# Fitting a minibinder to the strand surface of SepF

This site on SepF, a cell division protein from Thermoplasma, poses a mixed chemical problem. Its strands expose nonpolar side chains, with acidic and basic residues close by. A binder has to cover the greasy surface without stranding those charges away from water or a partner.

Target sequence: MIMLFKKKADQKKNDGRIKYIDLARYPPENSPEDQKLVKVAEIYTYEDLLDASRFIYNGNILMVDISGVTDEVSSRRILEKCASIGKEINGDVAKVSKNMIMITPNGIKIDREKYRGSMSIV

Starting minibinder, 63 residues: SLSPAEREEMEELEDMARIILNAFRQWRGGAETEREIRELAARVTRHIFRGAPLVEEFIRMLL

Computed backbone of the complex, before any changes:
Amino acid sequence: MIMLFKKKADQKKNDGRIKYIDLARYPPENSPEDQKLVKVAEIYTYEDLLDASRFIYNGNILMVDISGVTDEVSSRRILEKCASIGKEINGDVAKVSKNMIMITPNGIKIDREKYRGSMSIV
Amino acid sequence: SLSPAEREEMEELEDMARIILNAFRQWRGGAETEREIRELAARVTRHIFRGAPLVEEFIRMLL
């Protein structure tokens, strides 16, 4: 069992194209198995998005970096799929920069209001 | 003293950080301090904007 789990993880690394970065990891004090992460997925194709979407269903925040997607048809398919995923999980989806899409799980709303005066306070 | 291009970059950093902070406060605000939330947001922002000329200056102001 452990050997199969390790083999599975190694085979995912063999795809080489998708880079997952665990940037915000903090174990809950009373629920160690319910760790939630922020995953940043650098994707290049629609299939890469399908692989990355698995983390969304586990309650993670997923940041989808599409800077490597050069084909407009693929970019549109990716955006449409992200929106579909957000709807499916009752989460939220927004394009938070030119090349970055944020997908949040249920209970987290993405703030779309902007204050554009002088130097904004974050 | 910021050029128009530098001002645009700073605004993008501010917008991204605001969005990330708001999401993290909803996600972790009961379990973590504001400082911890800002540090997590800085790590994500630095990664997303790695190589951008103003990212390190912005991170210093965020923290």
């Amino acid at each position: 069992m452990i050997m199969l789990f390790k083999k599975k993880a190694d085979q995912k690394k063999n795809d080489g194209r998708i880079k997952y970065i665990d940037l915000a990891r903090y174990p809950p004090e009373n629920s160690p198995e319910d760790q939630k992460l922020v995953k940043v997925a650098e994707i290049y194709t629609y299939e890469d998005l399908l692989d990355a979407s698995r983390f969304i269903y586990n309650g993670n925040i997923l940041m989808v970096d599409i800077s490597g997607v050069t084909d407009e048809v693929s970019s549109r398919r990716i955006l449409e799929k992200c929106a579909s995923i957000g709807k499916e999980i009752n989460g939220d989806v927004a394009k938070v920069s030119k090349n970055m899409i944020m997908i949040t799980p249920n209970g987290i709303k993405i703030d779309r209001e902007k204050y554009r005066g002088s130097m904004s306070i974050v | 003293s910021l050029s128009p291009a530098e001002r645009e970059e700073m605004e993008e950093l501010e917008d991204m950080a605001r969005i990330i902070l708001n999401a993290f406060r909803q996600w972790r605000g009961g379990a973590e301090t504001e400082r911890e939330i800002r540090e997590l947001a800085a790590r994500v922002t630095r990664h997303i904007f790695r190589g951008a000329p103003l990212v390190e200056e912005f991170i210093r102001m965020l923290l």

All structures and binding outcomes here come from computation, not measurement. Each candidate in this ranked series is made from the running best, initially the starting design, and compared with it.

## 1. F24M/R43F

Q: What happens with F24M/R43F, one mutation in each of the binder's first two helices?

A: Computed binding goes down sharply. Binder Phe24 originally rests against target Val38 and Ile61, while binder Arg43 hydrogen-bonds to the target's Leu23 backbone. Phenylalanine cannot supply that bond, but the candidate has no reliable pose, and either mutation could be responsible.

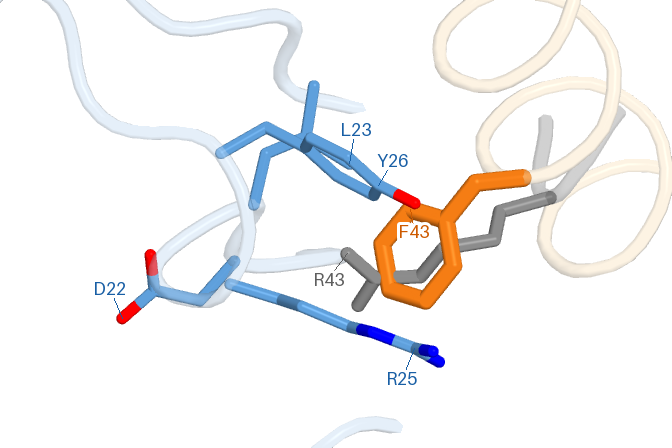
R43F is shown with the old side chain gray, the new one orange, and target Asp22, Leu23, Arg25 and Tyr26 blue. These views use one predicted model apiece and draw its polar contacts as dashes; a bond that most other predictions lack is treated as absent in the text.

## 2. Q26W

Q: How does helix 1 take the bulky ring of Q26W?

A: The candidate is expected to be a much weaker binder. Binder Gln26 touches target Ile108 and hydrogen-bonds to the Lys109 backbone. Tryptophan may be too large to do the same, though its placement is uncertain.

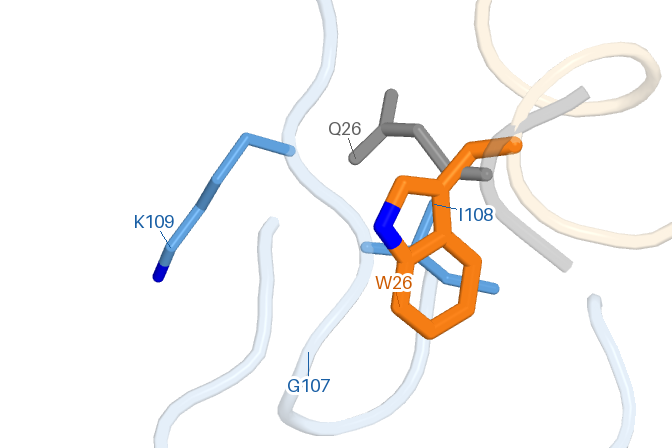
Q26W appears beside target Gly107, Ile108 and Lys109.

## 3. E12K/I19H

Q: What does E12K/I19H do in helix 1?

A: It is expected to reduce affinity greatly. Binder Glu12 grazes target Lys98, and binder Ile19 lies against target Val96. Charge repulsion or a polar ring on nonpolar surface could each hurt, but no dependable pose separates these possibilities.

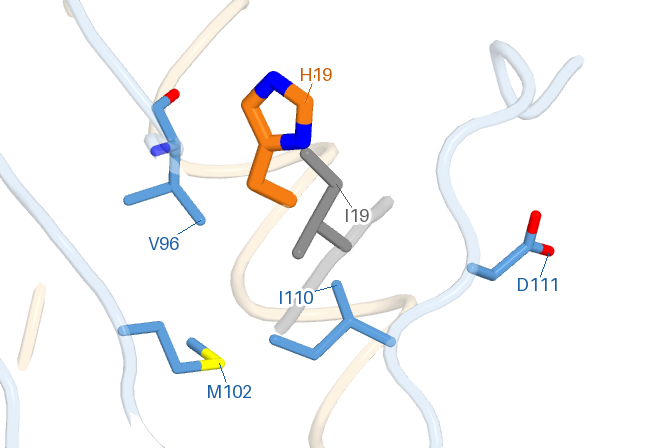
I19H is drawn with target Val96, Met102, Ile110 and Asp111.

## 4. M10R/R43Y

Q: How does M10R/R43Y, spanning helices 1 and 2, compare?

A: Computed binding goes down. Binder Met10 has no lasting target contact, so losing Arg43's hydrogen bond to target Leu23 is a plausible cause. The mutations are not tested separately, however, and the new contacts are unresolved.

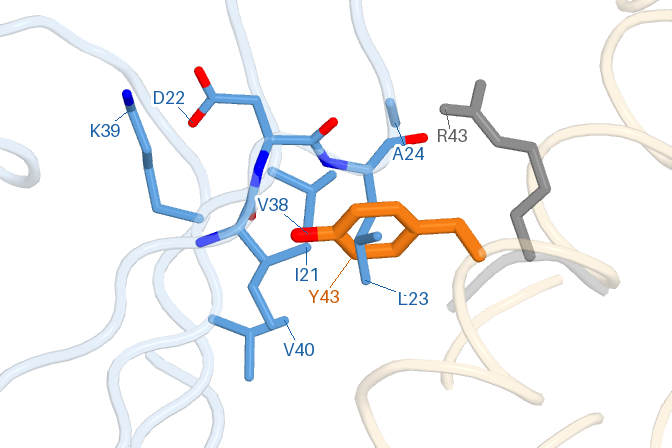
R43Y is laid onto the earlier design's pose, near target Ile21, Leu23 and Val40.

## 5. Q26K

Q: What if Q26K puts a positive charge in helix 1?

A: A weaker binder is expected. Lysine lacks the amide of binder Gln26, which sits by target Ile108 and Lys109, but without a trustworthy pose the cause stays open.

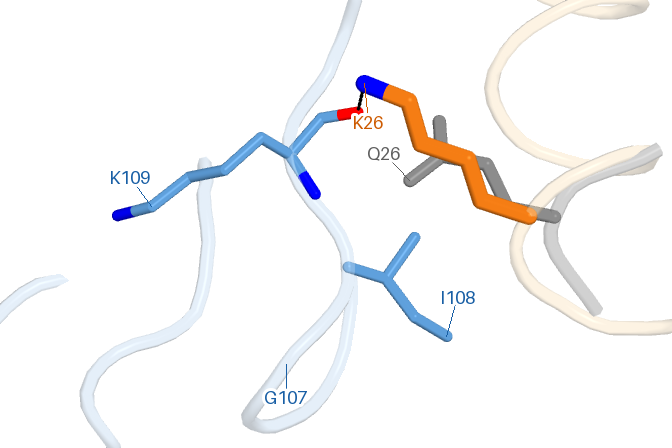
Q26K is shown next to target Gly107, Ile108 and Lys109.

## 6. M16W

Q: What follows when M16W enlarges a nonpolar side chain on helix 1?

A: The mutation is expected to reduce affinity. The binder's flexible Met16 nestles against target Val96 and Met100. Tryptophan's rigid double ring may fit poorly there, although the candidate cannot be placed with confidence.

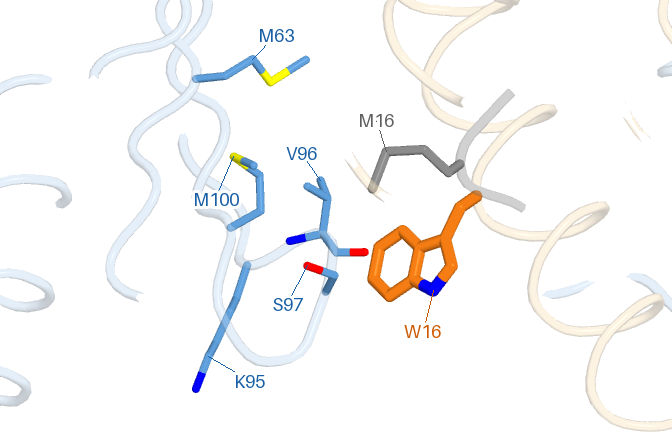
M16W appears with target Met63, Val96, Ser97 and Met100.

## 7. D15E/R18D

Q: How does D15E/R18D, altering two charged residues of helix 1, fare?

A: Computed binding goes down. Binder Asp15 forms salt bridges with target Lys114 and Arg116, while binder Arg18 pairs with target Asp111 and hydrogen-bonds to the Glu113 backbone. Reversing the charge at 18 could turn attraction into repulsion, but the pose is unsettled and D15E may contribute.

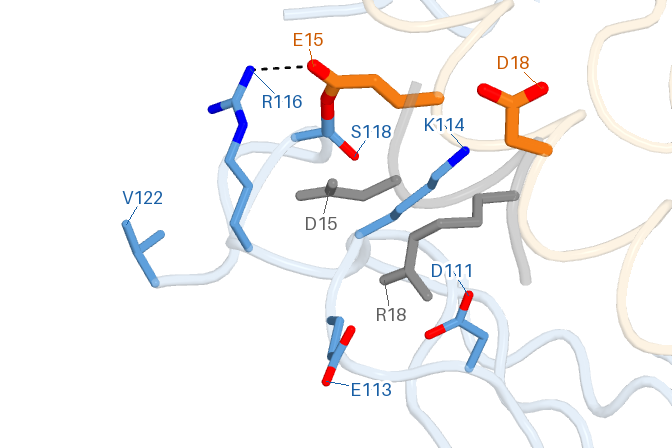
D15E/R18D is drawn with target Asp111, Glu113, Lys114 and Arg116.

## 8. E12R

Q: What is the effect of E12R, a lone charge reversal in helix 1?

A: This candidate is expected to bind more weakly, so the starting design remains the running best. Binder Glu12 only brushes target Lys98, yet charges act at a distance. Repulsion would fit both this result and candidate 3, though neither has a reliable pose.

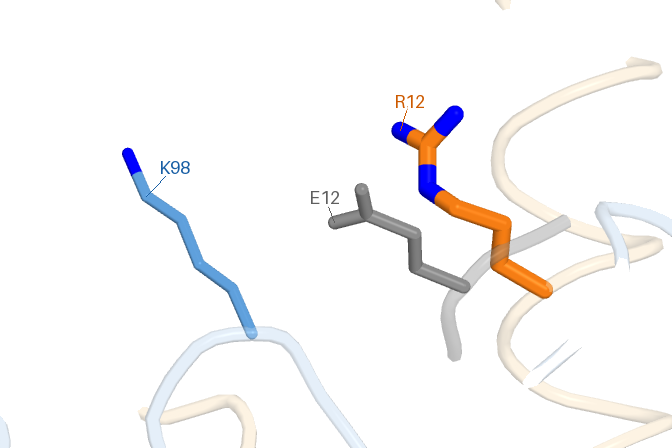
E12R is shown near target Lys98.

## 9. W27F/R28F

Q: What comes of W27F/R28F, adjacent phenylalanines late in helix 1?

A: Computed binding goes up sharply, and this becomes the running best. Binder Phe27 keeps tryptophan's contacts with target Lys36, Leu37, Val38, Ile61 and Ile108, gives up Ala24, and adds Asn60, Pro105 and a backbone hydrogen bond to Lys36. Binder residue 28 moves from target Tyr26 to Arg25, Lys36 and Val38.

Elsewhere, binder Glu32 gains a salt bridge to target Arg25, while binder Asp15 and Arg43 lose their links to target Lys114 and Leu23, respectively. Snugger packing of the two rings probably outweighs those losses, but neither mutation can be credited alone.

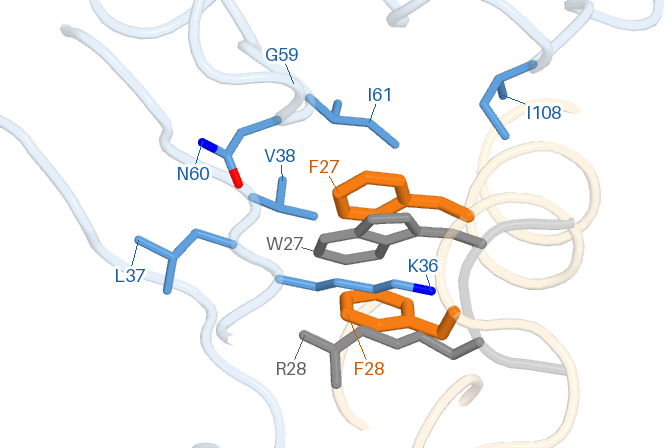
W27F/R28F appears among target Lys36, Leu37, Val38, Asn60, Ile61 and Ile108.

## 10. E32K/L40I

Q: How does E32K/L40I, in the binder's loop and helix 2, change things?

A: The pair is expected to enhance affinity and is carried forward. Binder Lys32 loses glutamate's salt bridge to target Arg25 and finds no steady partner. Binder Leu40 leans on target Leu23, whereas Ile40 only skims target Leu23, Ala24 and Val38. These contacts do not explain the gain.

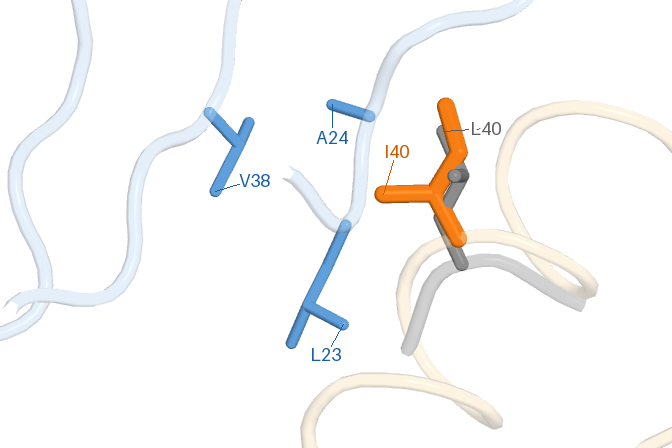
L40I is drawn with target Leu23, Ala24 and Val38.

## 11. M16F

Q: What does a single aromatic ring, M16F, do in helix 1?

A: A much stronger binder is expected, making this the running best. Binder Met16 touches only target Val96 at this stage, while Phe16 also reaches Ser97 and Met100. Binder Phe24 gains target Met63, and binder Val44 gains target Met100. Given the result with tryptophan, albeit in an earlier design, phenylalanine seems large enough to cover this strand patch without crowding it.

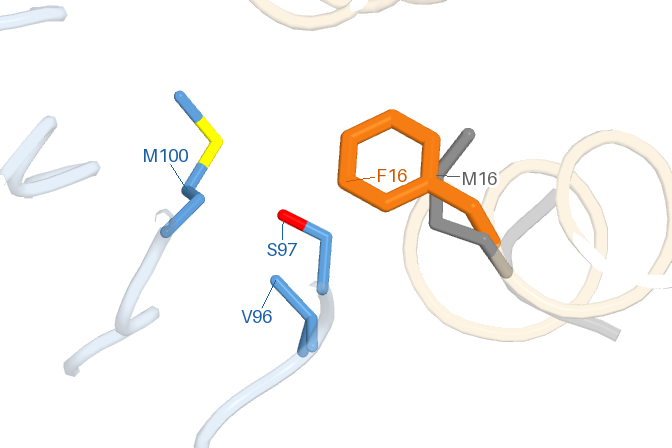
M16F is shown with target Val96, Ser97 and Met100.

## 12. F28Q/F49N

Q: What if F28Q/F49N trades a ring for an amide in helices 1 and 2?

A: Computed binding goes down steeply. Binder Phe28 covers target Lys36 and Val38, and binder Phe49 meets target Ser97. Smaller, polar side chains probably sacrifice that packing, but no clear pose emerges and each mutation's share is unknown.

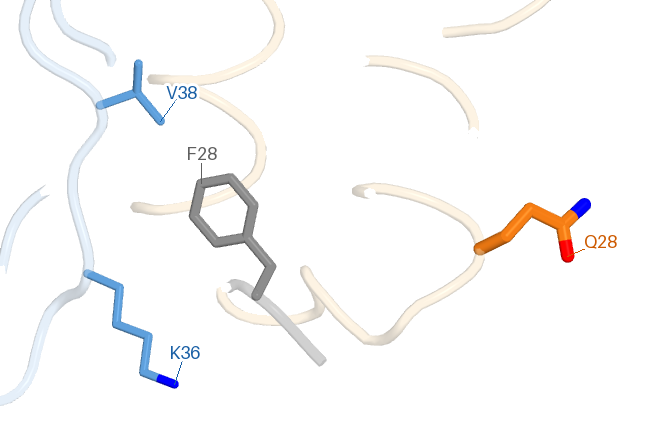
F28Q is laid onto the earlier design's pose, beside target Lys36 and Val38.

## 13. H47Y

Q: How does H47Y fare in helix 2?

A: It is expected to reduce affinity. Binder His47 contacts target Ile21 and Glu42 and hydrogen-bonds to Asp65. Tyrosine keeps Ile21 and adds Val40 but loses both acidic partners, suggesting that the compact, polar histidine suits this corner better.

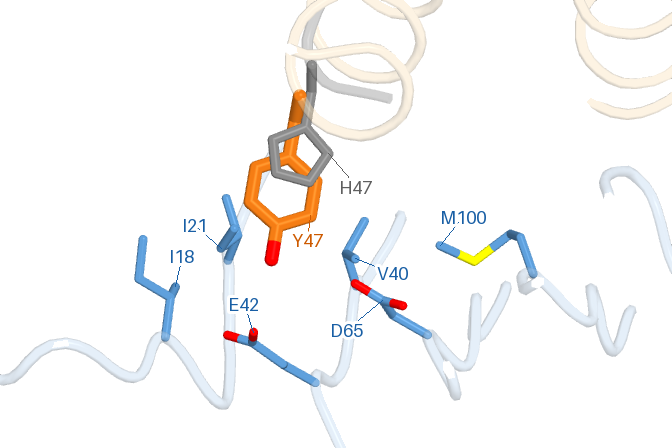
H47Y appears with target Ile21, Val40, Glu42 and Asp65.

## 14. A23V/I40F

Q: What results when A23V/I40F adds bulk to helices 1 and 2?

A: The candidate is expected to be a far weaker binder. Binder Val23 keeps alanine's contact with target Met102 and adds Ile110. Binder residue 40 leaves target Leu23 and Val38 for Ala24 and Tyr26, while binder Val44 and Ile48 lose target Met100 and Asn99, respectively. Bulk at either position may nudge helix 2 out of place.

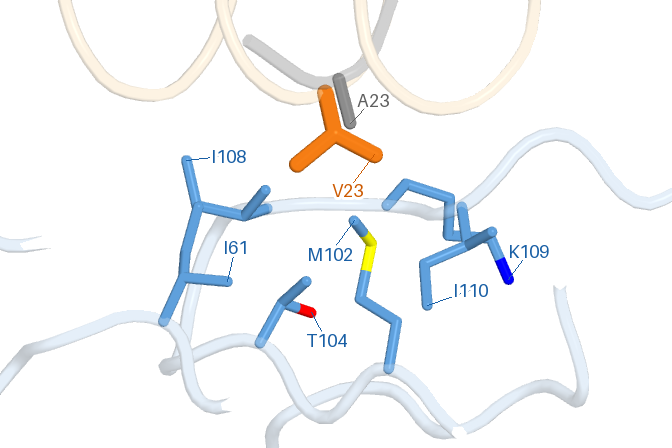
A23V is drawn among target Ile61, Met102, Ile108 and Ile110.

## 15. Q26K/A31R

Q: What do the added positive charges of Q26K/A31R do?

A: Computed binding is essentially unchanged, and the running best stays. Binder Lys26 preserves glutamine's contacts with target Ile108 and the Lys109 backbone. In the binder's loop, Arg31 reaches target Lys36 where alanine has no steady contact, but like charges may offset that packing. The contrast with candidate 5 could reflect A31R or the intervening mutations.

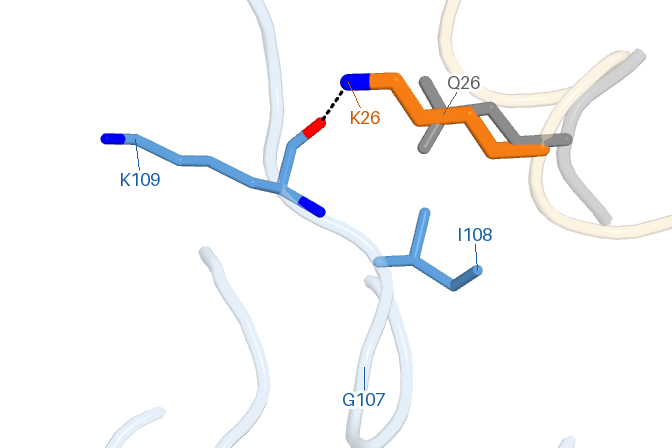
Q26K is shown alongside target Gly107, Ile108 and Lys109.

## 16. F27Q/R50E

Q: How does F27Q/R50E, an amide in helix 1 and a reversed loop charge, compare?

A: It is expected to reduce affinity substantially. Binder Gln27 hydrogen-bonds to the backbone of target Leu37 and Gly59 but loses ring contacts, including Val38 and Pro105. Binder Glu50 forfeits arginine's salt bridge to target Asp65. The new hydrogen bonds apparently cannot repay the combined losses.

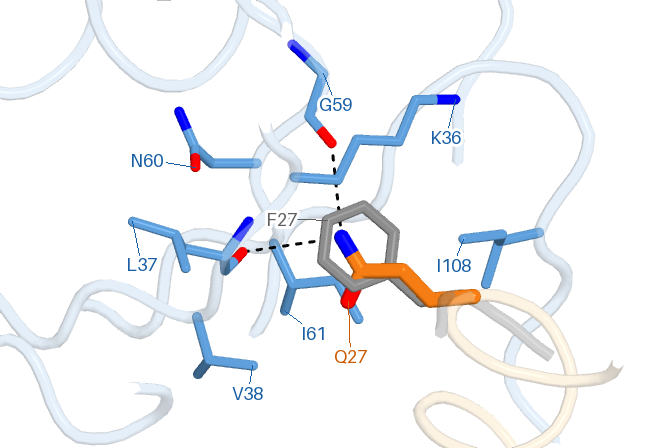
F27Q appears with target Lys36, Leu37, Val38, Gly59 and Ile61.

## 17. F27V

Q: What happens when F27V places a small, branched side chain in helix 1?

A: Computed binding goes down by a wide margin. Binder Val27 still touches target Lys36, Ile61, Pro105 and Ile108, but loses Leu37, Val38, Asn60 and the backbone hydrogen bond to Lys36. Being nonpolar seems insufficient here without the reach of a ring.

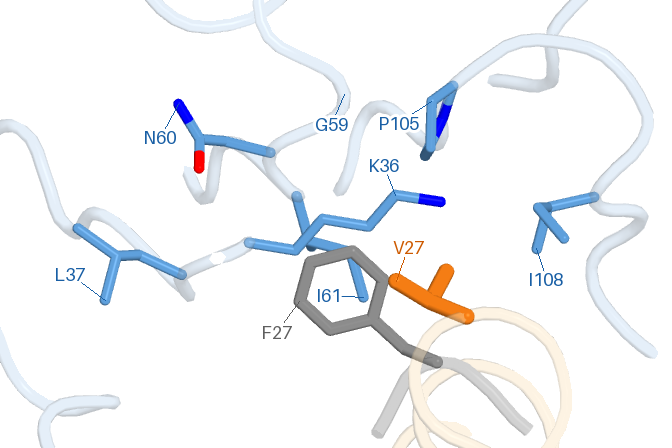
F27V is drawn with target Lys36, Leu37, Asn60, Ile61, Pro105 and Ile108.

## What this target wants from a binder

The overall best is candidate 11, which carries M16F/W27F/R28F/E32K/L40I. Its interface is confidently modelled, and it is expected to be a much stronger binder than the start.

Final sequence: SLSPAEREEMEELEDFARIILNAFRQFFGGAKTEREIREIAARVTRHIFRGAPLVEEFIRMLL

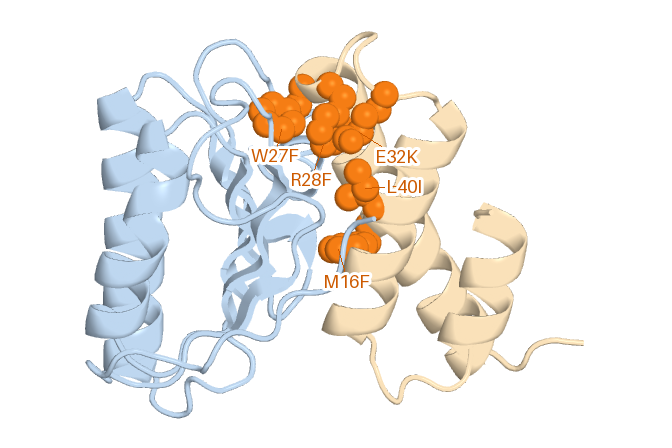
The final complex shows the target in pale blue, the binder in pale orange, and side chains that differ from the start as orange spheres.

The predictions favor phenylalanines along the binder's first helix: Phe16 on target Val96 and Met100, Phe24 on target Val38 and Ile61, Phe27 among target Leu37, Ile61, Pro105 and Ile108, and Phe28 on target Lys36 and Val38. Single mutations support the choices at 16 and 27, while the evidence at 24 and 28 comes from pairs.

Around these rings, the favored binder has a small Ala23, aliphatic side chains at 40, 44 and 48, and polar partners for polar groups: Gln26 for the target's Lys109 backbone, and His47 and Arg50 for target Asp65. The predictions disfavor tryptophan at binder position 16 or 26, valine at 27, tyrosine at 47 and arginine at 12. Paired mutations also caution against replacing interface rings with amides, or enlarging 23 and 40 together.